Side-chain swaps in a nanobody against a Pedobacter lipocalin-like protein

The target is a lipocalin-like domain-containing protein from Pedobacter: MKSALKILFVLLVVLTSSCKKEFKETQEKMALLTKRSGWITLKVEKKSSTGTWLDITGTPLPHEKDNALIFDPWYKWAIDAGLLKLPGDAQIIAYGSWSFVDKGIQIEEGNLMEINELTETSLIVIVNSTTESFRYTYGHP

The starting binder is a nanobody, numbered sequentially along its chain: DVQLQESGGGLVQAGGSLRLSCAASGSISRFSQMGWWRQAPGKEREFVARIWNSRRIDLADSVKGRFTISIDSAENTLALQMNRLKPEDTAVYYCFAARLFVYWGQGTQVTVSS

Predicted complex (target, then binder):
């Protein structure tokens, strides 16, 4: 009984420490992801049949250069047209819901954004379909 | 999963016309915008035309008055009517559809001979 109680206590401490670590990591990811400036698309790549990443970004229209993907802490995402938008264009281009999952960010009724990198300055995600893979590289304005 | 398939490309003489179609898996009403980009050899991909879910249309300056974009809801397809084609319109034309992500078709070759 003494040995079993000590083992149980150690297991309880390990479990609570693991929960605290996981919560802290999630809060750090939340803070990085949900910066109010949002994420500007820097590069879009498609995986070729030979497995290499081909740049398919293209040249953005001048009024769309500062379009930003915004995640908020209430689990909503939006694409904001920024300051360069044309008069009469909507400020919010699209919106929806998101959540954290093991591999990254789940978009409601959409694809999984598998996080390849999330830092103060960079978000890199991979989006897979059954036939294609895309890599999105984002930065801040 | 979104699948887009272009059709209608080919070879045409300058001054001629082509009609491109893009078929989508599932309802196209789910997208905030659909449209076309093109890529000529050695050039970056460039915008051609877009139609919004509100039915507002954007056209690149180089194609205004010559190209028309439309949606056929009954057929669940996007179309690009290209008239008065010029050699500089030669490119691979890619259909796209977007909400959060941009989905691309495989592309269809349009070649305009002089």
């Amino acid at each position: 009984m003494k040995s079993a109680l000590k083992i149980l206590f150690v297991l309880l401490v390990v479990l609570t420490s693991s929960c605290k670590k996981e919560f802290k990591e999630t809060q750090e990811k939340m803070a990085l992801l949900t910066k109010r400036s949002g994420w500007i698309t820097l590069k879009v790549e498609k995986k070729s049949s030979t497995g290499t990443w081909l740049d398919i970004t293209g040249t953005p229209l001048p009024h769309e250069k500062d379009n930003a993907l915004i995640f908020d802490p209430w689990y909503k995402w939006a694409i904001d047209a920024g300051l360069l938008k044309l008069p009469g264009d909507a400020q919010i281009i699209a919106y929806g819901s998101w959540s954290f999952v093991d591999k990254g960010i789940q978009i409601e009724e959409g694809n999984l954004m598998e996080i390849n990198e999330l830092t103060e300055t960079s978000l890199i995600v991979i989006v897979n379909s059954t036939t294609e893979s895309f890599r999105y590289t984002y930065g801040h304005p | 999963d979104v699948q887009l398939q272009e059709s209608g490309g080919g070879l045409v003489q300058a001054g001629g016309s082509l009609r491109l179609s893009c078929a989508a898996s599932g309802s196209i009403s789910r997208f905030s915008q659909m449209g076309w980009w093109r890529q000529a050899p050695g050039k970056e991909r460039e915008f051609v035309a877009r139609i919004w879910n509100s039915r507002r249309i954007d056209l690149a300056d180089s194609v205004k008055g010559r190209f028309t974009i439309s949606i056929d809801s009954a057929e669940n397809t996007l179309a690009l009517q290209m008239n008065r084609l010029k050699p500089e319109d030669t490119a691979v034309y890619y259909c796209f559809a977007a909400r959060l992500f941009v989905y691309w078709g495989q592309g269809t070759q349009v070649t305009v001979s002089s």

All structures and binding outcomes here are predicted by computation rather than measured.

Step 1 is W52T+N53D+F101L. In the binder's CDR2, W52 rests on target I93 and N53 has no stable partner; in CDR3, F101 lies against target I107, M113, V127 and Y136. Predicted binding is enhanced, and this mutant becomes the reference, the design that further swaps are made on and compared with. Binder T52 and D53 make no lasting contact, L101 keeps target M113, V127 and Y136, and its neighbour L100 gains target M113. A smaller hydrophobe may suit this greasy patch, though no swap can be credited alone.

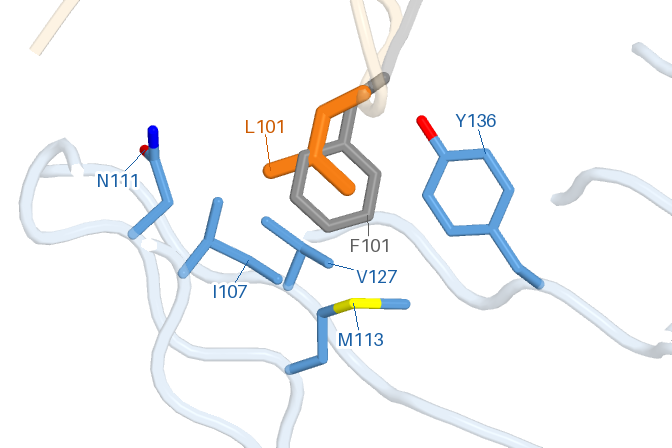
F101L, with the old side chain gray, the new one orange, and target I107, N111, M113, V127 and Y136 blue. In every panel, a dashed line is a polar contact in that particular model; a bond that most other predictions lack is treated as absent in the text.

Step 2, L101P+V102P, replaces that leucine and a valine whose backbone hydrogen-bonds to target Y136. Modelled with the target, the variant seems a far weaker binder and is dropped. No reliable pose emerges. Proline lacks an amide hydrogen and restricts the backbone, so it plausibly spoils CDR3's pairing with the target strand.

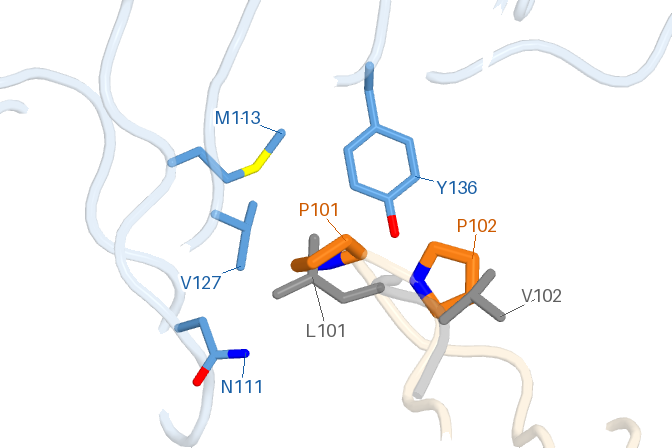
L101P+V102P beside target N111, M113, V127 and Y136.

Step 3 is R56Y+R99K. Binder R56 forms a salt bridge with target D89, while R99 meets target W77, E109 and the Y95 backbone. The variant is predicted to bind more tightly and becomes the reference. In a shifted pose, binder Y56 lies against target H63, L86 and D89, hydrogen-bonding to the last, and K99 keeps target W77 while pairing with E108. Binder R30 and Y103 also reach target E109 and N111, respectively. Tyrosine's broad ring and polar tip may suit this mixed surface, but either swap could contribute.

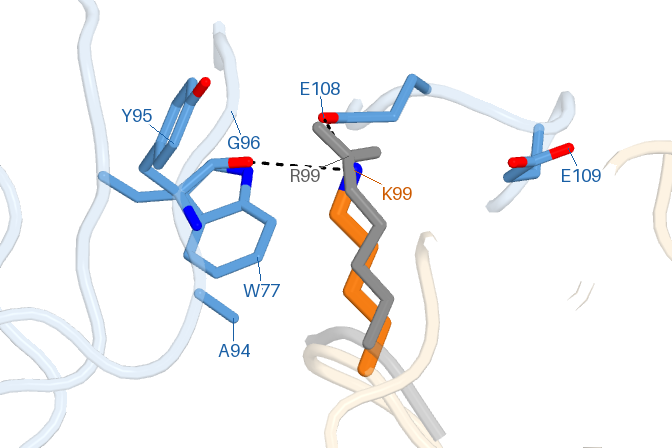
R99K among target W77, Y95, E108 and E109.

Step 4 is R55G+Y56R. In the reference, binder R55 pairs with target D89 and hydrogen-bonds to the G88 backbone, while Y56 covers target H63, L86 and D89. The computed change in binding is a decrease, so the reference stays. Binder G55 holds nothing, and R56 engages only target D89. A salt bridge apparently cannot repay the loss of both the ring's packing and the neighbouring arginine.

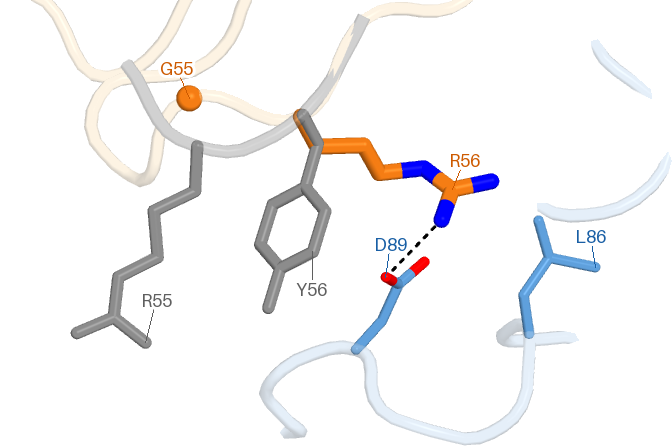
R55G+Y56R near target L86 and D89, with the old binder overlaid on the new pose.

Step 5, R55H+L101T, alters the arginine paired with target D89 and the leucine now touching target I107, N111, M113, V127 and Y136. Where these swaps are made, predicted affinity falls steeply, and neither is kept. There is no trustworthy pose to inspect. Threonine is probably too small and polar for the patch, and mostly neutral histidine may forfeit the salt bridge.

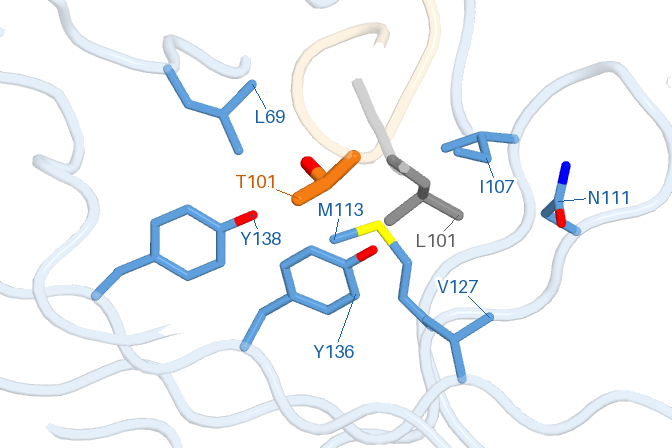
L101T laid onto the earlier design's pose, amid target I107, M113, V127 and Y136.

Step 6 is R55K+Y56D+D58K. Binder R55 and Y56 both hold target D89, and D58 only grazes target T59 and L61. The variant is expected to bind far worse and is set aside. The pose shifts: binder K55 and D56 have no stable partners, K58 takes over target D89, and binder R50 loses its salt bridge to target E64. An aspartate at binder position 56 likely repels target D89, besides giving up the ring.

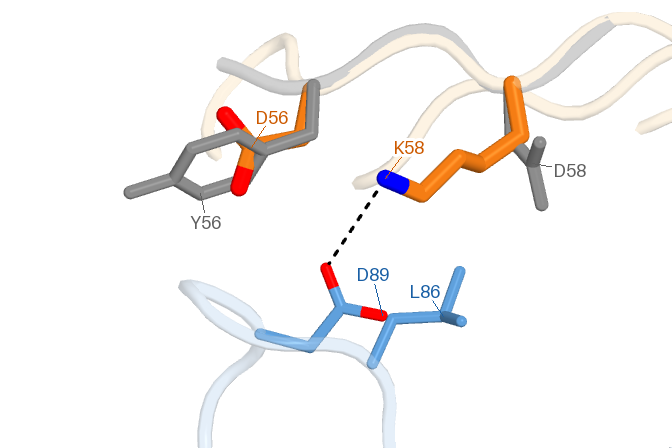
Y56D+D58K near target L86 and D89, with the old binder superposed on the new pose.

Step 7 is V102I, at the residue whose backbone bonds to target Y136. Modelled binding is enhanced, making this mutant the reference. Binder I102 keeps the same hydrogen bond and adds no contact. The gain belongs to this swap, but the contacts do not explain it. Like valine, isoleucine is beta-branched and favors an extended backbone, which may be why the pairing survives.

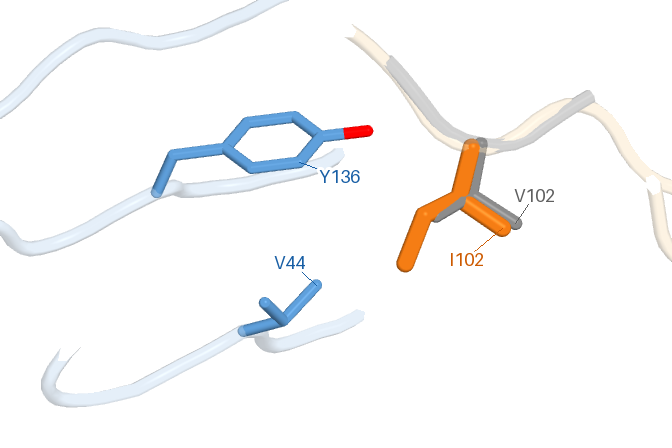
V102I next to target V44 and Y136.

Step 8 is R50H+Y56R. Binder R50 leans on target L61 and pairs with E64; Y56 spans target H63, L86 and D89. The modelled variant appears to be a weaker binder, and the reference stands. Binder H50 hardly reaches either partner, R56 keeps only target D89, and binder D58 sits close to the like-charged target E64. Removing arginine's positive charge may leave those two acids unshielded, adding to the cost of losing tyrosine.

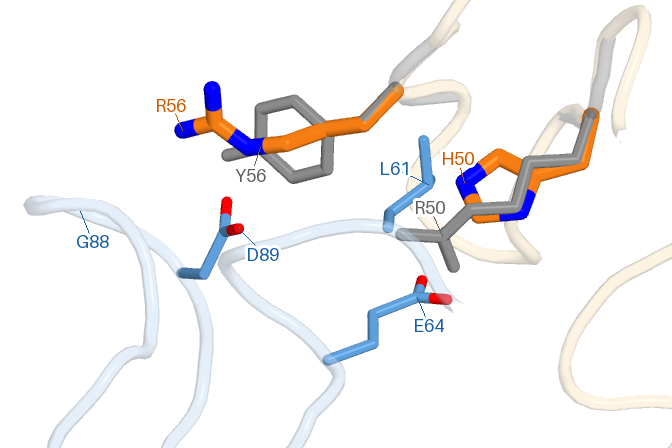
R50H+Y56R with target L61, E64, G88 and D89, the old binder placed on the new pose.

Step 9 is S32K+R50L+Y103L. Binder S32, in CDR1, brushes target I93, R50 holds target L61 and E64, and Y103 hydrogen-bonds to target N111. The variant is predicted to bind much like the reference, which stays. Its pose, however, is different: binder K32 pairs with target E64, L50 meets target K46, I56 and F134, and L103 finds target W77. The new arrangement may compensate for lost contacts, so it says little about leucine in the old one.

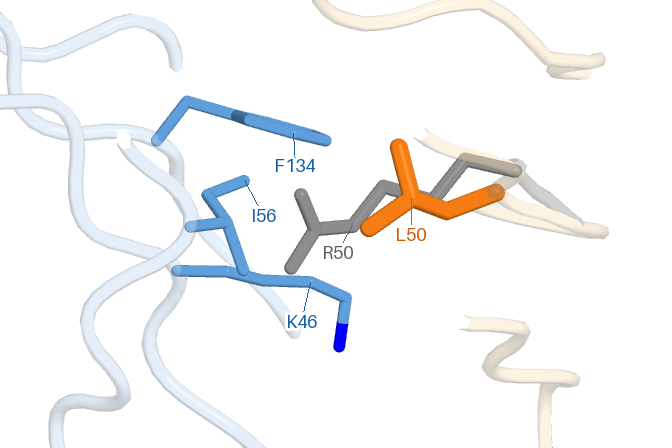
R50L by target K46, I56 and F134, with the old binder overlaid on the new pose.

Step 10 is S32N+R50P+D53K. Binder S32 and D53 skim target I93, and R50 bridges to target E64. The computed change is a large decrease in binding, and the swaps are discarded. Binder N32 settles on target I93, but P50 and K53 hold nothing, and Y56 lets go of target D89. Proline removes the salt bridge and may also distort CDR2.

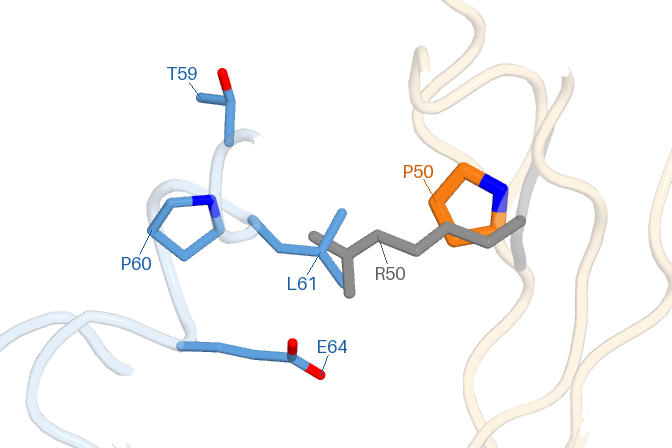
R50P opposite target T59, P60, L61 and E64.

Step 11 is I28L+D53S. Binder I28 has no lasting target contact, and D53 only just reaches target I93. With these swaps, predicted affinity is roughly preserved, and the reference is unchanged. Binder L28 remains free and S53 still skims target I93, suggesting that both positions are peripheral.

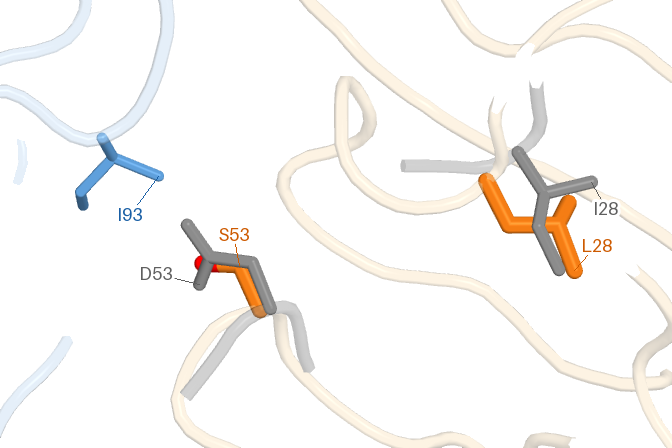
I28L+D53S with target I93.

Step 12, R50M+Y103S, replaces the arginine on target L61 and E64 and the tyrosine on target N111. The variant is expected to bind much worse and is not kept. No dependable pose is found. Methionine cannot form a salt bridge and serine lacks tyrosine's reach, so two separate footholds probably go at once.

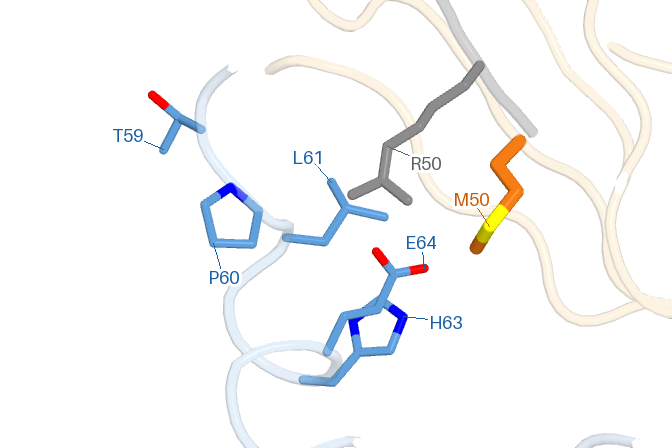
R50M near target L61, H63 and E64.

Step 13 is S32M+D58Y. Binder S32 lightly touches target I93, and D58 rests against target L61. Predicted binding is greatly diminished, and the mutant is dropped. Binder M32 reaches target I79, I93 and A94, and Y58 stays on target L61, while binder Y56 loses target H63. The contacts hardly explain so large a fall, though the added bulk may disturb the seating of CDR2.

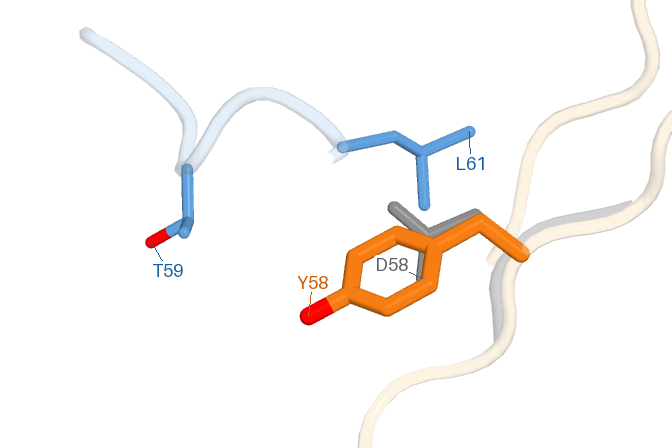
D58Y beside target T59 and L61.

Step 14 is Y56H+L100W. Binder Y56 covers target H63, L86 and D89, and L100 nestles among target L69, W77, I107 and M113. In the model this seems a far weaker binder, so the reference holds. The variant cannot be placed with confidence. Tryptophan may overfill the leucine's pocket, although the histidine could share the blame.

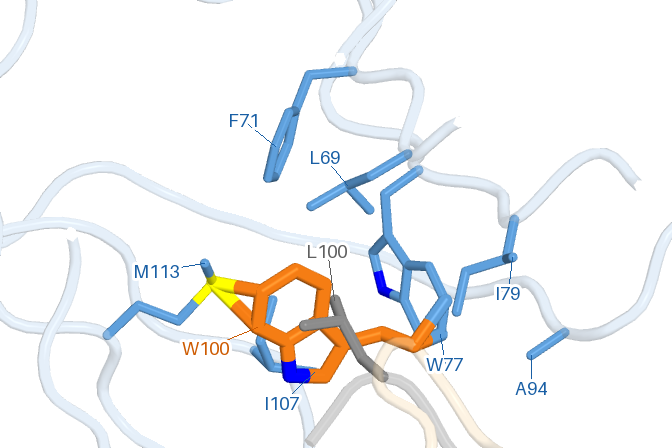
L100W among target L69, W77, I79, I107 and M113.

Step 15, Y56R+K99R, restores two starting residues. Binder Y56 touches target H63, L86 and D89, and K99 touches target W77 and E108. The variant is predicted to bind far more loosely and is discarded. Binder R56 meets target L86 and pairs with D89 but misses H63; R99 keeps target W77 but trades the E108 salt bridge for a hydrogen bond to the Y95 backbone. As in step 3, tyrosine and lysine together seem to fit better than two arginines.

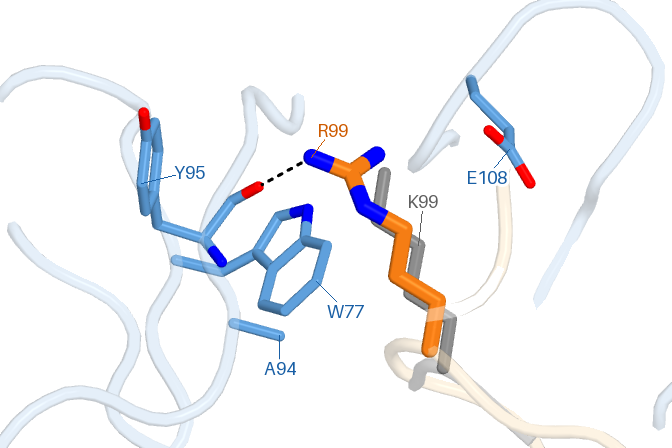
K99R with target W77, A94, Y95 and E108.

The best design overall is the reference from step 7, carrying W52T+N53D+R56Y+R99K+F101L+V102I: DVQLQESGGGLVQAGGSLRLSCAASGSISRFSQMGWWRQAPGKEREFVARITDSRYIDLADSVKGRFTISIDSAENTLALQMNRLKPEDTAVYYCFAAKLLIYWGQGTQVTVSS

It is predicted to bind far better than the starting design, with moderate confidence in the modelled interface.

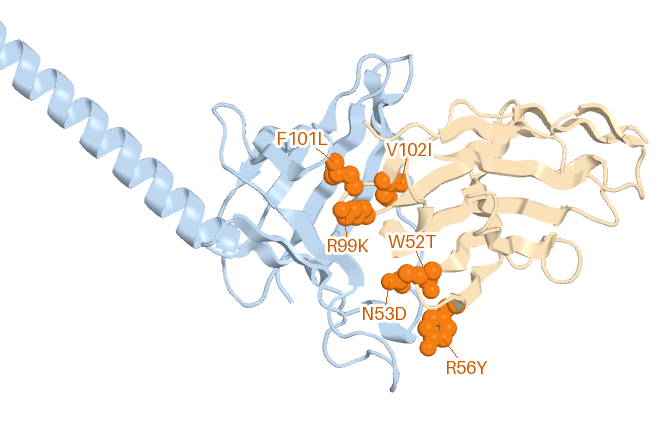
The whole final complex, with the target pale blue, the binder pale orange, and side chains that differ from the start as orange spheres.

Against this target, the predictions favor a CDR3 with medium-sized hydrophobes: binder L100 against target L69, W77, I107 and M113, and L101 on the adjoining patch around target V127 and Y136. Beside them, they favor isoleucine over valine at binder position 102, with its backbone bonded to target Y136. The flanks carry binder K99 paired with target E108 and Y103 on target N111, while the framework's W37 and W104 cover target I56.

In CDR2, the predictions favor tyrosine at position 56 across target H63, L86 and D89, and a positive charge facing target E64, supplied here by binder R50. Binder positions 28 and 53 appear to tolerate mild changes. The predictions disfavor proline at binder positions 50, 101 and 102, a bulky ring at 100, a small polar residue at 101, a charged residue at 56, and added bulk at 32 and 58 together. Each of these cautions is inferred from swaps made in combination.